# Substitutions in a minibinder against EF-hand calcium-binding domain-containing protein 10

The binder covered a helical surface of human EF-hand calcium-binding domain-containing protein 10, where alanine, leucine, isoleucine, valine and tyrosine side chains lay among charged ones. All structures and outcomes here came from a structural model and were not verified by measurement.

Target sequence: METSSRELQAAEYLEKHQIKEVVSYLTSALLFFRPEKPKEYLISLLERLRIAKVTGVAFPFFMDNSNIVAMFEMMDSSGRGTISFVQYKEALKTLGLCTEDEDLQDDGHKITLDKFKEEVNKRMKEI

Starting binder, 70 residues: SRYMKVFEKMLFFAAMVPVEEDDPEEAEKKMKETLEKVVEENHKGGDPEDLEMLEFLAEIAVRILKIFMN

Predicted structure:
């Protein structure tokens, strides 16, 4: 049983579990959200990943700030600076930040980019 | 960056442990011991913030690998 065999098995273990993708996700989340307590934030993300792995629930992948803006701009095709509540809910579902049966509060107001970014930030911190 | 390169090495060296050790508690202990050596080999002497960051990354590496040891 050679040391090179163990190294190959370790590389296969990392590849099997997509560990590089997990690292990229955590790094991107830190850069995007800039949490006040980065250690506690990372630990909470890892707990969410563990739960997603055990339950088979989709884990939200981080989008950096430019990707969040791009998503909003694609939904706001007219350039009015707002999106509808329906678009907002679908965006959160796409990001894995809400479920189909979650009762999102619709106060009738259109959603600005700032409010969209704020809500995404809030939900990513709650992970 | 330097921290990302060291972190990737931490994950690789720690991943060798669960390949050999089936007991989760002993595997975690061995992973921590392995990563303590990586921290010692890579930290900048006299820079407590560098040491703190490397120790943090080692903790995160252990937590990531524990997720997949179920």
């Amino acid at each position: 049983m050679e040391t090179s065999s163990r190294e190959l098995q370790a590389a296969e273990y990392l590849e099997k579990h997509q560990i590089k993708e997990v690292v990229s996700y955590l790094t991107s989340a830190l850069l995007f959200f800039r949490p006040e307590k980065p250690k506690e934030y990372l630990i909470s993300l890892l707990e969410r990943l563990r739960i997603a792995k055990v339950t088979g629930v989709a884990f939200p992948f981080f989008m950096d700030n430019s990707n969040i803006v791009a998503m909003f701009e694609m939904m706001d095709s007219s350039g009015r600076g707002t999106i509808s509540f329906v678009q907002y809910k679908e965006a959160l579902k796409t990001l894995g930040l809400c479920t189909e049966d979650e009762d999102l509060q619709d106060d009738g107001h259109k959603i600005t980019l700032d409010k969209f970014k704020e809500e995404v930030n809030k939900r990513m911190k709650e992970i | 960056s330097r921290y990302m390169k060291v972190f990737e090495k931490m994950l690789f060296f720690a991943a060798m442990v669960p390949v050999e050790e089936d007991d989760p508690e002993e595997a975690e202990k061995k992973m921590k011991e392995t990563l303590e050596k990586v921290v010692e080999e890579n930290h900048k002497g006299g820079d407590p913030e560098d040491l703190e960051m490397l120790e943090f990354l080692a903790e995160i590496a252990v937590r990531i690998l524990k997720i997949f040891m179920n």

Binder helix 1 lay along target residues R6 to V23, while helix 3 reached target Y13, H17, I19 and the stretch from K39 to K53. Each round made substitutions in the parent sequence, the best binder so far, and was compared with it.

## Round 1: L11K and N70Q

Binder L11 rested on target I19, while N70 had no steady contact. The variant was predicted to bind worse. It had no reliable pose, plausibly because lysine brought a charge against a hydrophobic side chain.

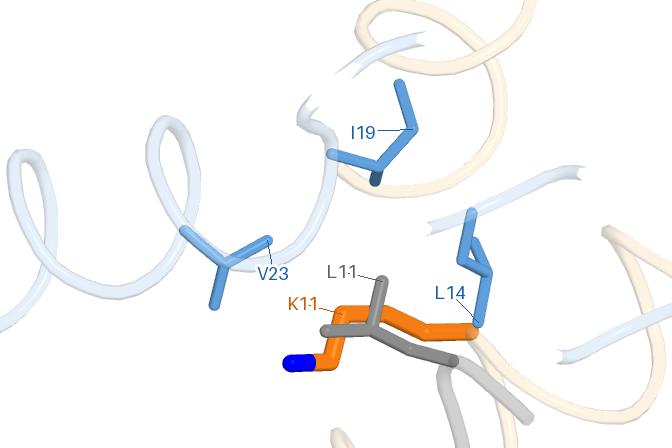
L11K near target L14, I19 and V23, with the old side chain gray, the new one orange and target residues blue. Only one of the repeated predictions is pictured each time, with dashes for its possible hydrogen bonds; the text follows the consensus of the predictions, so the two can differ.

## Round 2: L11W and F56W

Binder L11 touched target I19, and F56 touched target K39 and L42. The two tryptophans made the binder worse in predicted binding. The model could not place it confidently, suggesting that at least one ring was too bulky.

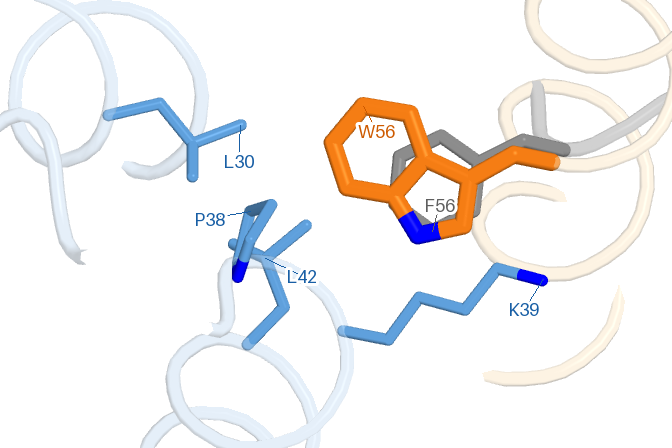
F56W near target L30, P38, K39 and L42.

## Round 3: F56M and F68A

Binder F56 lay against target K39 and L42. F68 touched target H17, I19 and K53, with a backbone hydrogen bond to Y13. The substitutions rendered the modelled binder slightly stickier, and both entered the parent sequence.

M56 kept only target K39. A68 touched target Y13 and H17, and both it and binder I67 gained backbone hydrogen bonds to target K53. Removing the ring at 68 may have let the helix end settle closer, though neither substitution was tested alone.

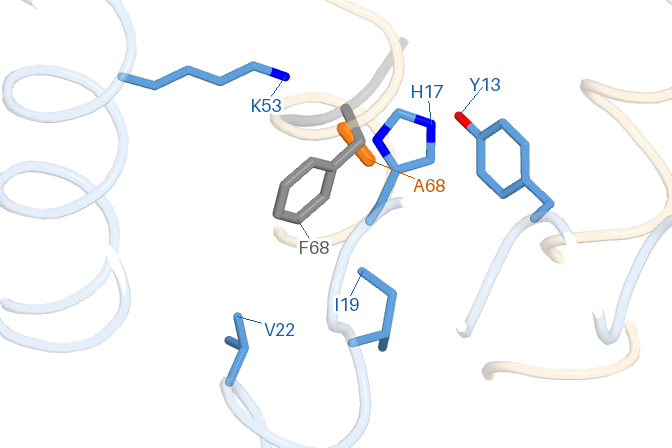
F68A near target Y13, H17, I19 and K53.

## Round 4: F12L and M31I

Binder F12 contacted target E7 and L14, while M31, in helix 2, had no steady contact. With the pair in place, predicted binding rose, and both were carried forward.

L12 sat on target A10 and A11. Binder L11 gained target L14 and M16 gained target A10, although L65 lost target I19. Leucine probably fitted the small alanines better than a rigid ring, but an indirect effect of M31I remained possible.

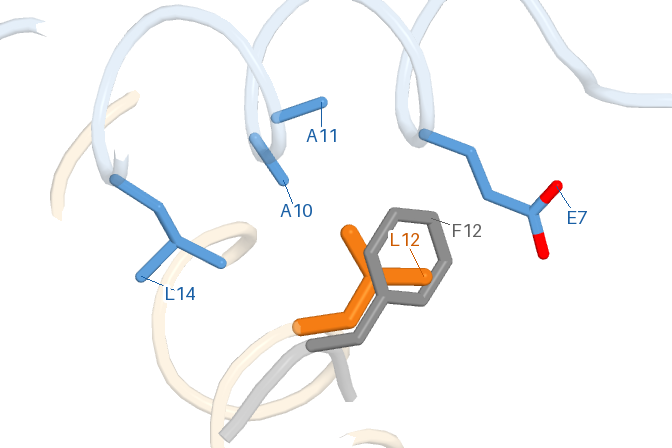
F12L near target E7, A10, A11 and L14.

## Round 5: L12V and A15M

Binder L12 covered target A10 and A11, and A15 met target A10 and L14. The complex was predicted to form far less readily. No dependable pose emerged. Methionine may have overfilled the alanine's space, and valine, shorter and less suited to helices, may have weakened the packing.

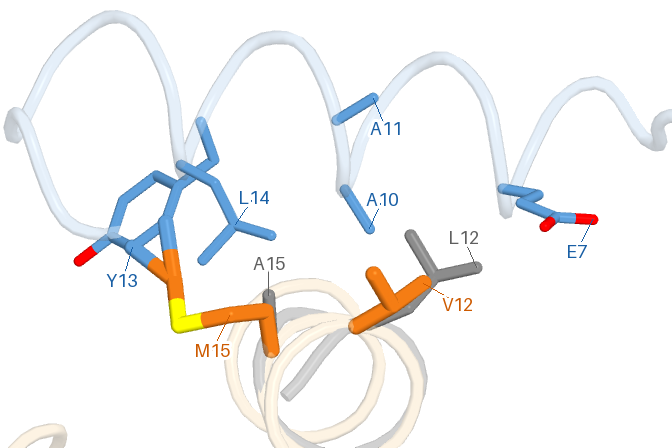
L12V and A15M near target A10, A11, Y13 and L14.

## Round 6: V19L and A68Q

Binder V19 touched target Q9, while A68 met target Y13, H17 and K53. Computed binding went down sharply. The binder's placement was uncertain, and since both side chains grew, crowding was a possible cause.

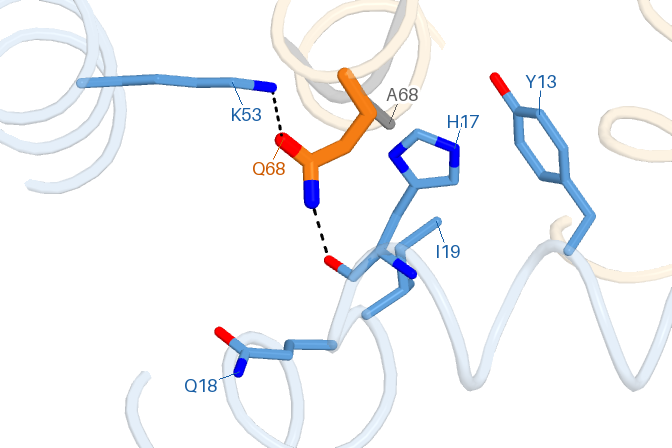
A68Q near target Y13, H17, I19 and K53.

## Round 7: M16N and E59D

Binder M16 spanned target R6, E7 and A10, and E59 formed a salt bridge with target K39. For this variant, the predicted interface was far worse, with no trustworthy pose. Asparagine lacked methionine's long nonpolar surface, and aspartate may have kept the charge without the reach.

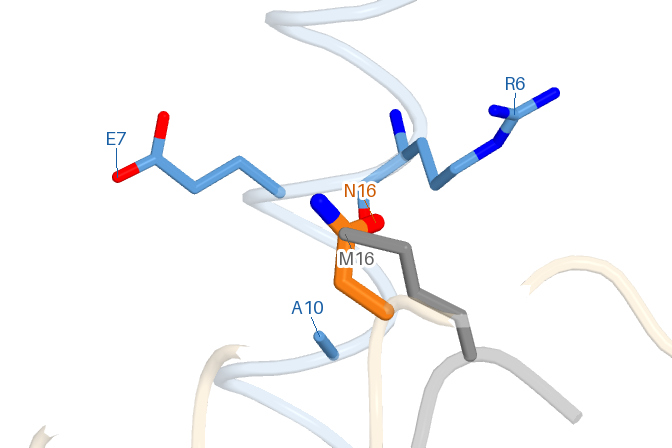
M16N near target R6, E7 and A10.

## Round 8: L12F and M56F

Binder L12 touched target A10 and A11, and M56 touched target K39. Restoring both starting phenylalanines made predicted binding worse.

F12 met target E7 and A10, and F56 met target K39, L42 and I43. Binder L11 and M16 lost their round 4 gains, and the salt bridge to target K39 passed from binder E59 to E52. Binder E20 also approached the like-charged target E2. The rings seemed to make their contacts at their neighbors' expense.

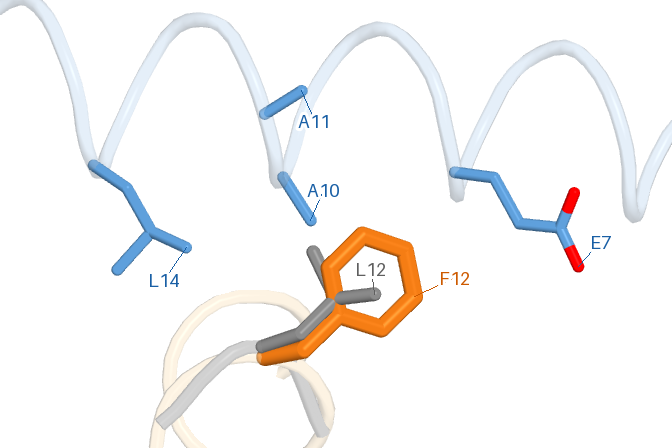
L12F near target E7, A10, A11 and L14.

## Round 9: S1N and L65F

Binder S1 had no steady contact, and L65 only grazed target Y13. The pair left the modelled binder less sticky.

F65 reached target Y13, L14 and I19, but L11 lost target L14, and L12 moved from target A10 and A11 to E7. The larger ring may have displaced helix 1.

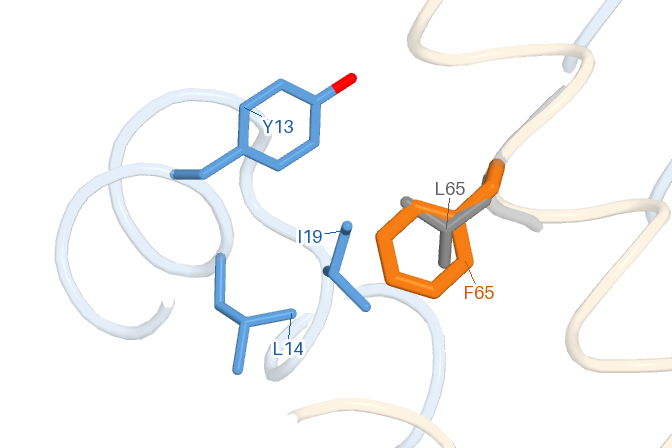
L65F near target Y13, L14 and I19.

## Round 10: M4V and P18W

Binder M4 brushed target V23, and P18 rested on target Y13. With these in place, predicted binding fell steeply. No convincing pose remained, perhaps because tryptophan was too large beside the tyrosine.

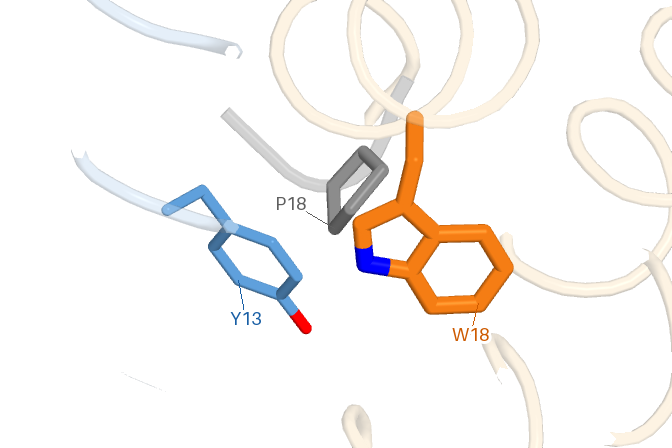
P18W near target Y13.

## Round 11: P18F and R63D

Binder P18 touched target Y13, and R63 lay along target I43. The complex was expected to form far less readily, and its geometry was unresolved. Another ring at 18 may have crowded the site, while aspartate lacked the long aliphatic stem that lets arginine cover isoleucine.

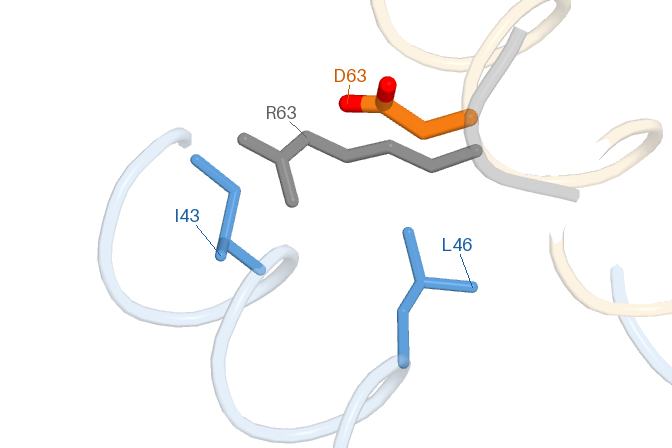
R63D near target I43 and L46.

## Round 12: M16E and R63E

Binder M16 contacted target R6, E7 and A10, and R63 contacted target I43. Predicted binding went far down, without a reliable pose. The glutamates probably put negative charge against nonpolar surface, and E16 may also have repelled target E7.

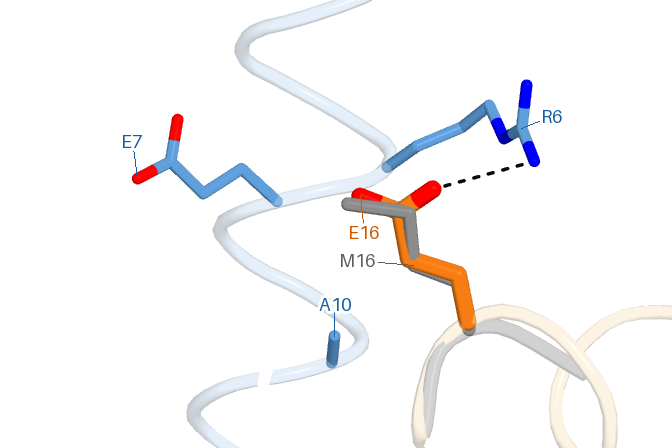
M16E near target R6, E7 and A10.

## Round 13: L12N and M56W

Binder L12 lay on target A10 and A11, and M56 on target K39. The variant was predicted to bind far worse and could not be placed with confidence. Alanine side chains offer asparagine no hydrogen bonds, which may have mattered, as may the bulk of tryptophan.

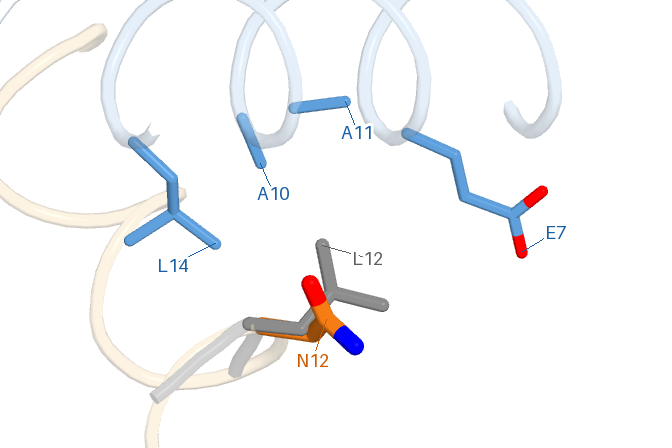
L12N near target E7, A10, A11 and L14.

## Round 14: P18V and E40K

Binder P18 touched target Y13, while E40, in helix 2, had no steady contact. The substitutions made predicted binding better, and both joined the parent sequence.

V18 kept target Y13, which binder V19 now also touched, and L12 exchanged target A11 for E7. Replacing proline may have regularized helix 1 while keeping a compact nonpolar side chain. K40 made no steady contact, so the contacts did not explain any contribution from it.

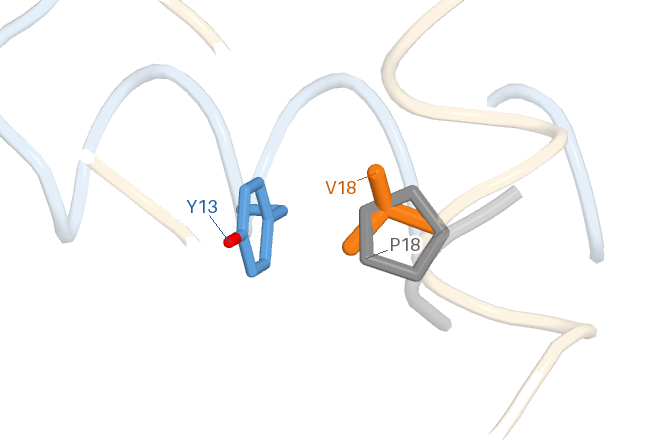
P18V near target Y13.

## Round 15: L12R and L65F

Binder L12 touched target E7 and A10, and L65 touched target Y13. The pair rendered the binder less sticky in the model.

R12 only skimmed target A10 and formed no salt bridge with target E7. F65 added target L14. Binder M4 gained target T27 and V19 gained target R6, but M16 lost target R6 and A10. As in round 9, helix 1 appeared to have shifted.

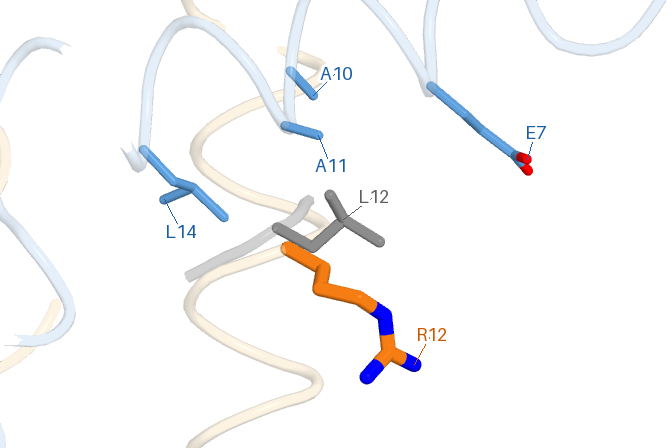
L12R near target E7, A10, A11 and L14.

## Round 16: E59I and M69Y

Binder E59 paired with target K39, and M69 lightly touched target Y13. With both substitutions, predicted binding fell sharply, leaving no credible pose. Losing the salt bridge was a likely cause, though the added tyrosine could have contributed.

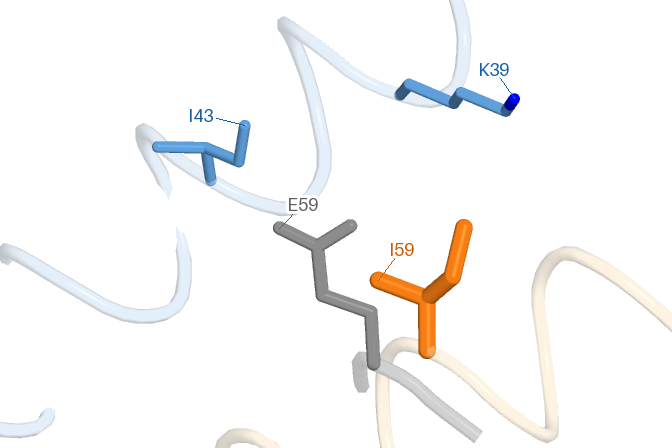
E59I near target K39 and I43.

## The best design

The round 14 design was best, carrying F12L, P18V, M31I, E40K, F56M and F68A. It was predicted to bind far better than the start, with moderate confidence in its interface.

Final binder: SRYMKVFEKMLLFAAMVVVEEDDPEEAEKKIKETLEKVVKENHKGGDPEDLEMLEMLAEIAVRILKIAMN

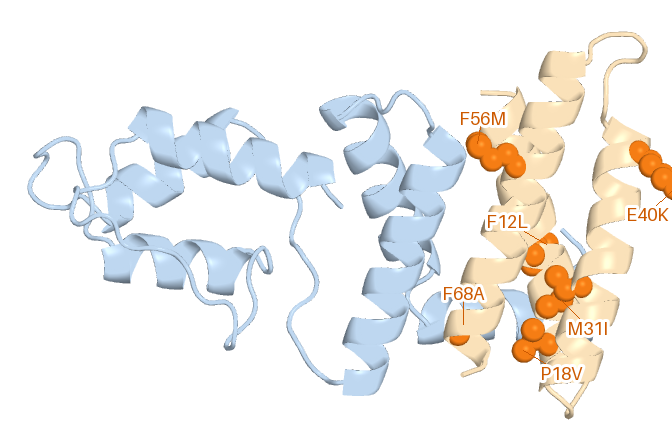
The final complex, with the target pale blue, the binder pale orange and side chains differing from the start as orange spheres.

## What this target wants from a binder

Because substitutions came in pairs, preferences at single positions remained inferences. On binder helix 1, the predictions favored modest nonpolar side chains: leucine at 11 against target I19, leucine at 12 and alanine at 15 around target A10, methionine at 16 across target R6, E7 and A10, and valines at 18 and 19 beside target Y13. Binder F7 on target V23 and the E20 salt bridge to target R6 were never varied.

On helix 3, the unchanged isoleucines at 60, 64 and 67 covered target L46 and its surroundings. The predictions favored methionine at 56 and glutamate at 59 beside target K39, arginine at 63 over target I43, and leucine at 65 and alanine at 68 near target Y13.

They disfavored variants with polar or charged residues at binder positions 11, 12 or 16, acids at 63, or aromatic rings at 11, 12, 18, 56 or 65. Extra contacts from a larger side chain did not pay off when helix 1 lost its fit around target A10.